# Editing a nanobody against a bacterial Roadblock/LAMTOR2 domain protein

The starting design was a 114-residue nanobody (VHH) modelled against a bacterial Roadblock/LAMTOR2 domain-containing protein.

Starting design: DVQLQESGGGLVQAGGSLRLSCAASGSVSSFIVMGWWRQAPGKEREFVARILNGTRTKLADSVKGRFTISIDSAENTLALQMNRLKPEDTAVYYCFANSKPKYWGQGTQVTVSS

Target: MSFETILRSLVDEGKGILGAALMESDGIPIEQALAEPSDADDLLGGDLTVAGAEFGRILSEVAKASDAIGGGGVSEIVIGLARLSLVFARVEEEVVLVVALRPEGNLGQARYLMRRSLMAIRQEL

Structure prediction before any mutation:
Amino acid sequence: MSFETILRSLVDEGKGILGAALMESDGIPIEQALAEPSDADDLLGGDLTVAGAEFGRILSEVAKASDAIGGGGVSEIVIGLARLSLVFARVEEEVVLVVALRPEGNLGQARYLMRRSLMAIRQEL
Amino acid sequence: DVQLQESGGGLVQAGGSLRLSCAASGSVSSFIVMGWWRQAPGKEREFVARILNGTRTKLADSVKGRFTISIDSAENTLALQMNRLKPEDTAVYYCFANSKPKYWGQGTQVTVSS
């Protein structure tokens, strides 16, 4: 199974998912899958690489904050924006899975699908 | 289809070194993931090392500090430098590349005598 196939399945199965991306923890892209081209236009910048690059620093700061309070490693971050939600799940120390979700999308389903996908992604690393 | 061919295996005394190479039919810099797994007799295949996007490396805990993984762009090969080898490193070493889909080499035998 390939990274693209795993991400495609996640995007196609989830309701309201605009796209999914696999990236290094600093935002360097590995692979992505986008919803239908017309839906992908709702992503600012046309794909998830811009979101990854912009939010990579914030993910690092959240990890530092968690360390400061003894919270341990950060497994998931949900960022609700006016036009979409971004869900970040850690695949392993240096690899992150990102999903962009419409406001009317199902966050619980998206988080479940992302968690289910982690095992498959780890097997391809 | 990507073809992978390992070389550099052989017999070495404990404490010695070997360098494995993996030649690819495509540009090694174009693969998202390249790496090494190994399989000892009677055991399941286990992860050894990988390079992600040609730069970010990960090694199994059992080989950290002893093995180094790298890409040789000039020779278009993936390399595994194995130092301070131990008898428990004895295995067939397989190169892999994840280039949609994942591809495996034929394997090269490494035997470490005590």

All structures and binding changes here were computed, and none was measured. Numbering runs sequentially along each chain, without an antibody scheme.

The binder's CDR1 rested I32 and V33 on target F3, with V33 also reaching target L125. CDR2 faced an acidic surface, where R50, R56 and K58 formed salt bridges among target E24, D26, E92 and E94, while binder L52 and N53 met the stretch from target E24 to I30. In CDR3, K100 lay against target S2 and paired with target E31, and N98 and K102 hydrogen-bonded to target E124 and Q123, respectively.

## R50A

The R50A mutant was predicted to be a worse binder than the starting design, which remained the running best. In CDR2, R50 had formed a salt bridge with target E92 and leaned on target L125. Alanine offers neither charge nor reach, a likely cause, though the mutant could not be placed reliably.

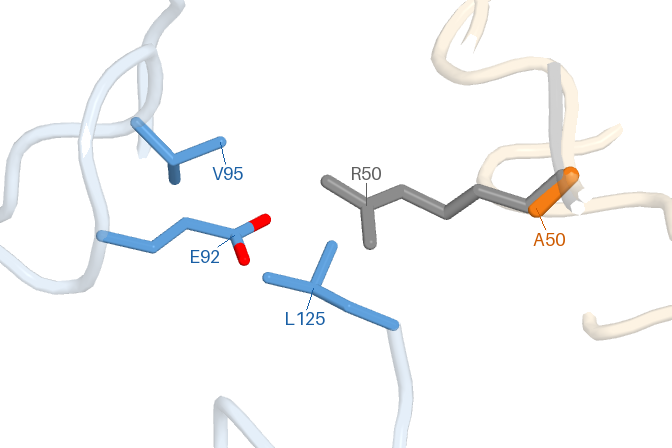
R50A laid onto the earlier design's pose, with the old side chain gray, the new one orange and target E92, V95 and L125 blue. Dashes in these pictures mark polar contacts in a single prediction; a bond that most other predictions lack is treated as absent in the text.

## F96Y

With F96Y, predicted affinity climbed. In CDR3, F96 had only grazed target L125, whereas tyrosine packed against it and hydrogen-bonded to its backbone. The added hydroxyl probably supplied a polar anchor while the ring still suited the leucine. The edit was carried forward.

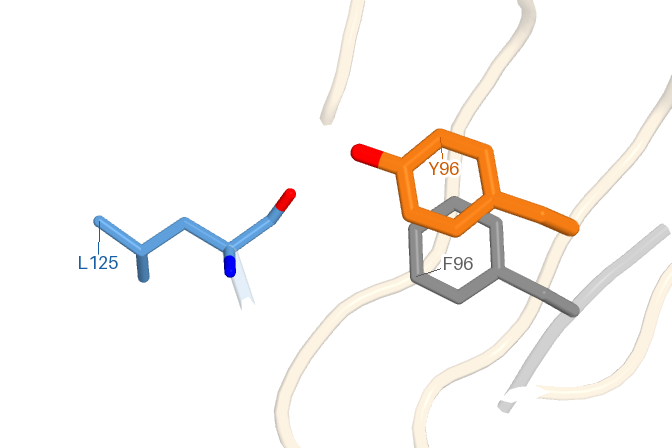
F96Y beside target L125.

## Y96R

Swapping in Y96R left a weaker predicted binder. Arginine hydrogen-bonded to the backbones of target Q123, E124 and L125, and binder K102 gained a salt bridge with target E124, but the tyrosine's packing on L125 was gone. The extra polar contacts apparently did not make up for the ring, and Y96 stayed.

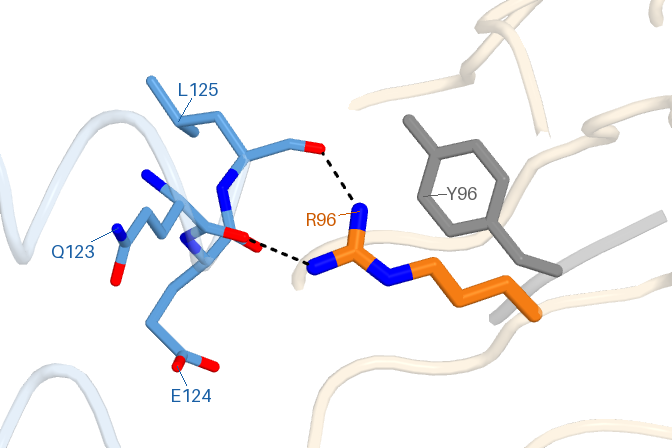
Y96R with target Q123, E124 and L125.

## L52S

L52S gave a far looser modelled binder than the running best and was dropped. The CDR2 leucine had nestled against target E24 and I30, while the mutant had no dependable pose. Small, polar serine probably could not cover the isoleucine or the glutamate's nonpolar stem.

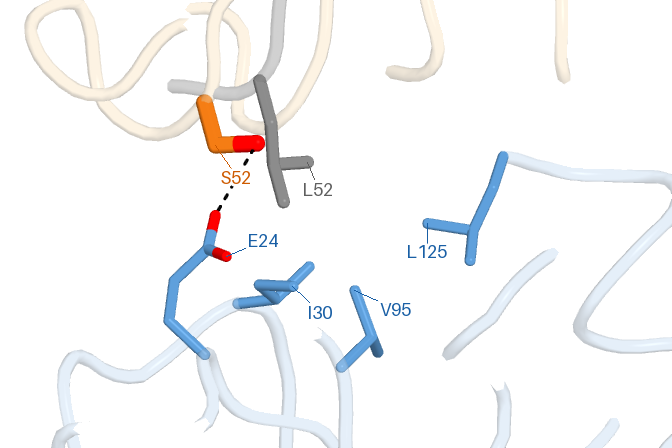
L52S among target E24, I30, V95 and L125.

## I32L

The I32L mutant was expected to bind much less tightly than the running best. In CDR1, I32 had rested on target F3, and with leucine no trustworthy arrangement emerged. The two residues match in size but branch differently, suggesting that shape mattered beside this ring. I32 was retained.

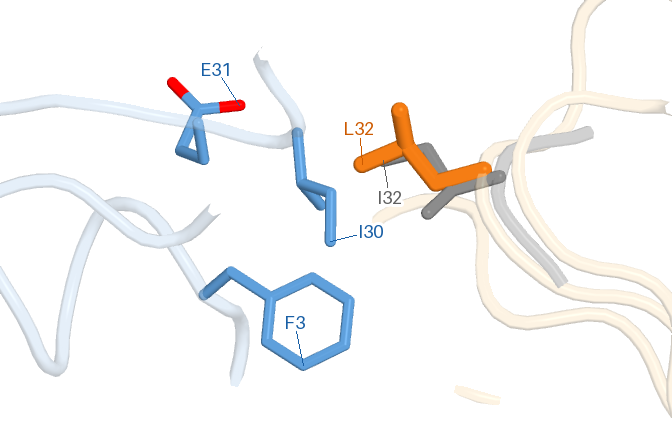
I32L near target F3, I30 and E31.

## K100D

In the K100D mutant, predicted recognition of the target was better. With Y96 in place, CDR3 K100 had only brushed target E31. Aspartate packed against target S2 and F3 and hydrogen-bonded to the backbones of F3 and E4. Backbone NH groups at the start of a helix suit a short acceptor, which may have outweighed the like charge of nearby target E31. The edit joined F96Y in the running best.

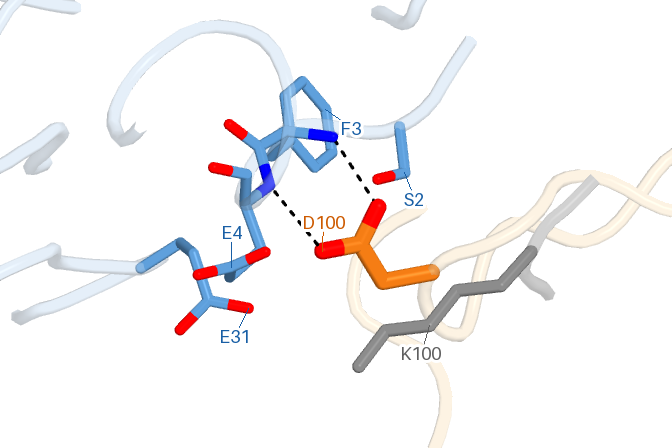
K100D with target S2, F3, E4 and E31.

## D100N

The D100N mutant was computed to be a better binder than the running best. Asparagine kept the backbone hydrogen bonds to target F3 and E4 and the contact with S2, though it no longer packed against F3. Its neutral amide plausibly preserved the useful bonding while relieving repulsion from target E31. The running best became F96Y/K100N.

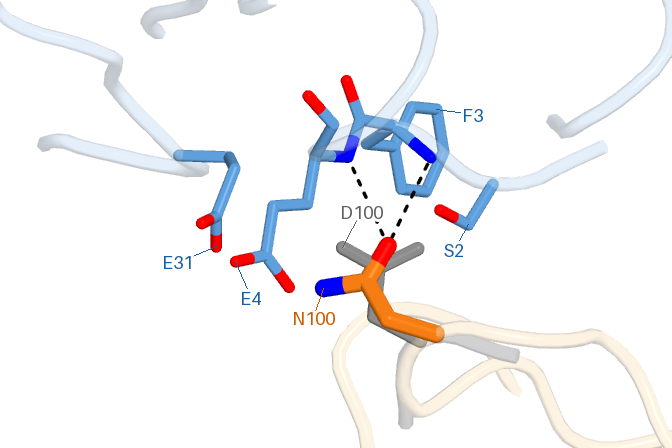
D100N with target S2, F3, E4 and E31.

## L52F

With L52F, predicted affinity fell steeply, and leucine was kept. The model could not settle on a pose, so what replaced the packing against target E24 and I30 was unknown. Phenylalanine is also hydrophobic, but its broad, rigid ring may have fitted this spot poorly.

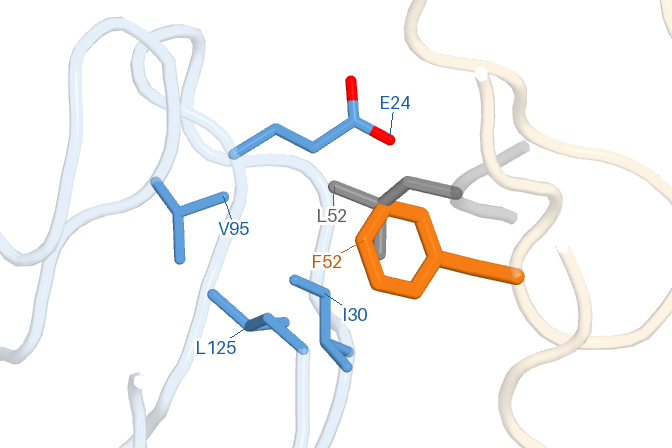
L52F among target E24, I30, V95 and L125.

## R56Y

Swapping in R56Y left a much weaker predicted binder. Tyrosine preserved this CDR2 position's packing against target E24 and E94 but lost the salt bridges to E24 and D26. Binder R50 picked up a bridge to target E94, which apparently could not offset removing a positive charge from this acidic patch. R56 stayed.

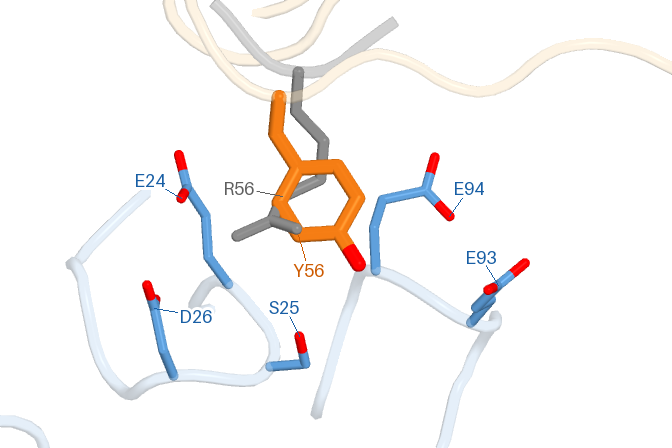
R56Y facing target E24, S25, D26, E93 and E94.

## R50V

R50V produced a far looser modelled binder than the running best and was set aside. The arginine had engaged target E92 and L125, whereas the mutant's placement was uncertain. Like alanine, valine is short and uncharged, so losing the salt bridge and the reach was again a reasonable explanation.

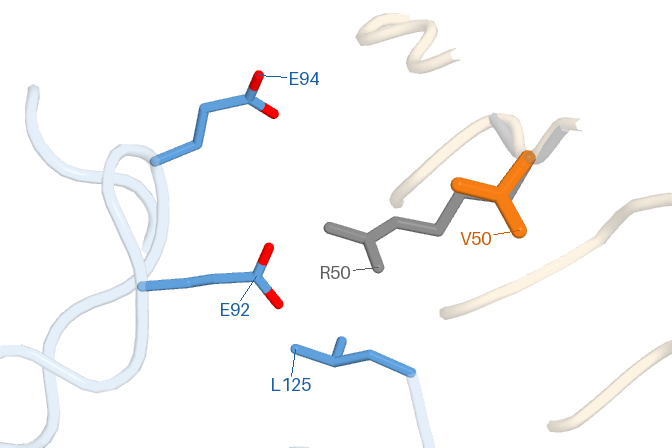
R50V laid onto the earlier design's pose, with target E92, E94 and L125.

## N100R

The N100R mutant was expected to bind less tightly than the running best. Arginine formed a salt bridge with target E31 but gave up the contact with target S2 and the backbone hydrogen bonds to F3 and E4. As with the original lysine, a long cation seemed less useful here than a short acceptor. N100 remained.

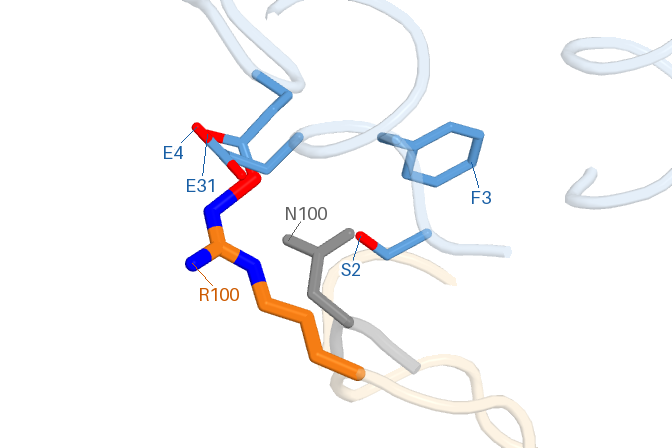
N100R with target S2, F3, E4 and E31.

## I32Y

In the I32Y mutant, computed recognition was far poorer, so isoleucine stayed. No reliable pose showed whether tyrosine could take over the packing against target F3. Together with I32L, this suggested a close fit that favored a compact, beta-branched side chain.

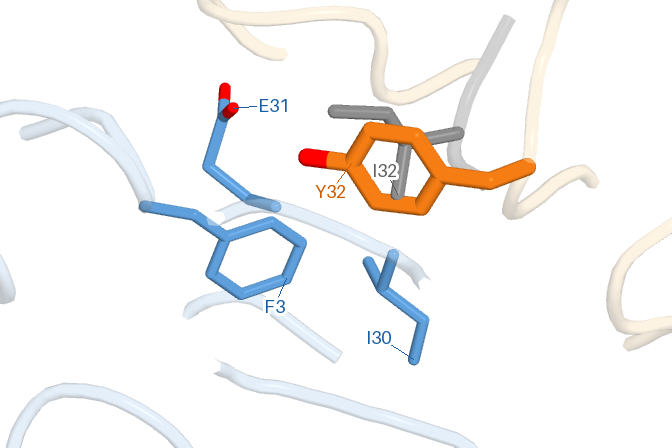
I32Y near target F3, I30 and E31.

## T57Q

The T57Q mutant was predicted to be a better binder than the running best. Glutamine is longer and more flexible than threonine, yet at this CDR2 position both only skimmed target E94, so the contacts did not explain the gain. The running best became T57Q/F96Y/K100N.

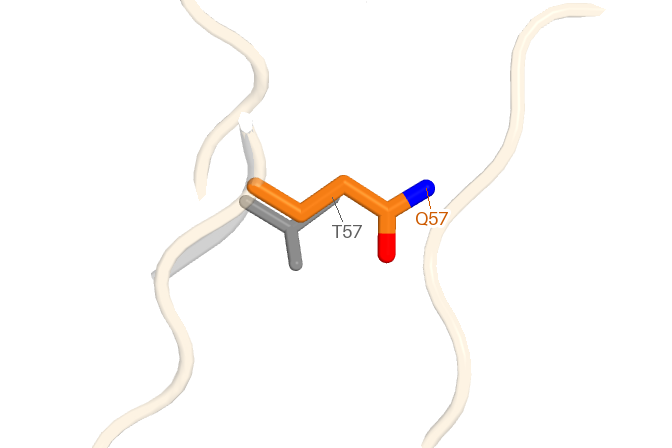
T57Q, with no target residue close enough to be drawn.

## N53V

With N53V, modelled affinity dropped sharply. In CDR2, N53 had hydrogen-bonded to target E24 and the backbone of P29, both of which valine scarcely reached. Binder V33 also lost its packing against target F3 and L125, binder L52 traded target I30 for E94 and V95, and binder R50 gained a salt bridge with target E94. The amide's hydrogen bonds may therefore have held the wider interface in register. N53 was kept.

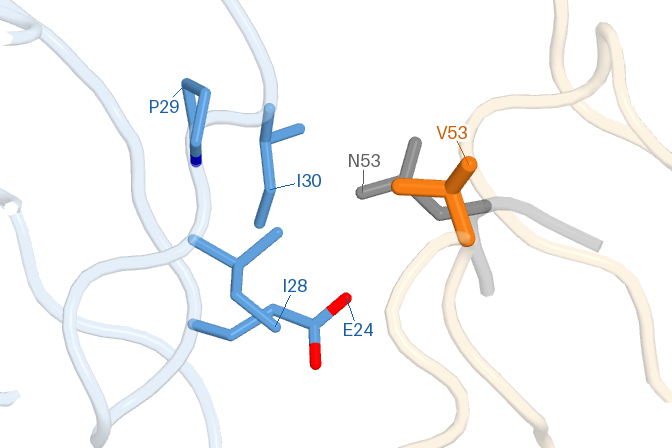
N53V beside target E24, I28, P29 and I30.

## L52A

Swapping in L52A left a far weaker predicted binder, and the edit was discarded. The mutant had no convincing pose, but a methyl group was probably too short to span target E24 and I30 as leucine had. Taken with serine and phenylalanine, this pointed to a need for both nonpolar character and a particular size.

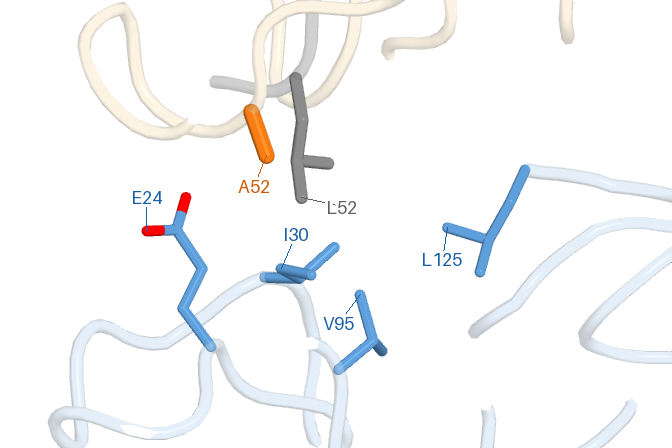
L52A among target E24, I30, V95 and L125.

## R56Y with Q57 in place

On this background, the R56Y mutant was again expected to bind much less tightly than the running best. R56 now had salt bridges to target E94 as well as E24 and D26, and tyrosine retained only the packing against E24 and E94. Binder R50 once more gained a bridge to target E94. The repeat supported a role for positive charge at position 56, and arginine stayed.

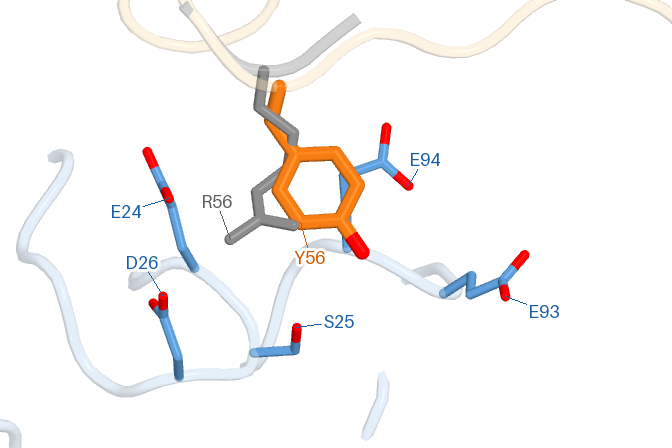
R56Y with target E24, S25, D26, E93 and E94.

## T57Q/F96Y/K100N

The best design overall carried T57Q/F96Y/K100N. It was predicted to bind far better than the start, and its interface was modelled with confidence.

Final design: DVQLQESGGGLVQAGGSLRLSCAASGSVSSFIVMGWWRQAPGKEREFVARILNGTRQKLADSVKGRFTISIDSAENTLALQMNRLKPEDTAVYYCYANSNPKYWGQGTQVTVSS

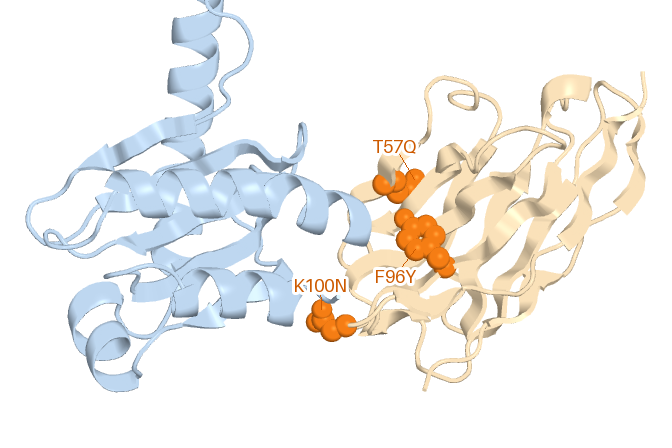
The whole final complex, with the target pale blue, the binder pale orange and the side chains changed by T57Q/F96Y/K100N as orange spheres.

Against this target, the predictions favored long, positive side chains at binder positions 50 and 56, facing the acidic patch, and a hydrogen-bonding asparagine at 53. They also favored closely fitted aliphatic residues, with I32 on target F3 and L52 on target E24 and I30. In CDR3, the preferred choices were tyrosine at 96, combining packing with a backbone hydrogen bond at target L125, and a short, neutral acceptor at 100 for the backbone of target F3 and E4. Glutamine was favored at 57 for no evident reason. Binder V33, K58, N98 and K102 also made contacts but were never edited.

The predictions argued against neutralizing either CDR2 arginine, reshaping positions 32 or 52, or making 53 nonpolar. They also disfavored arginine at 96 or 100, where new salt bridges came at the expense of existing packing or backbone bonds.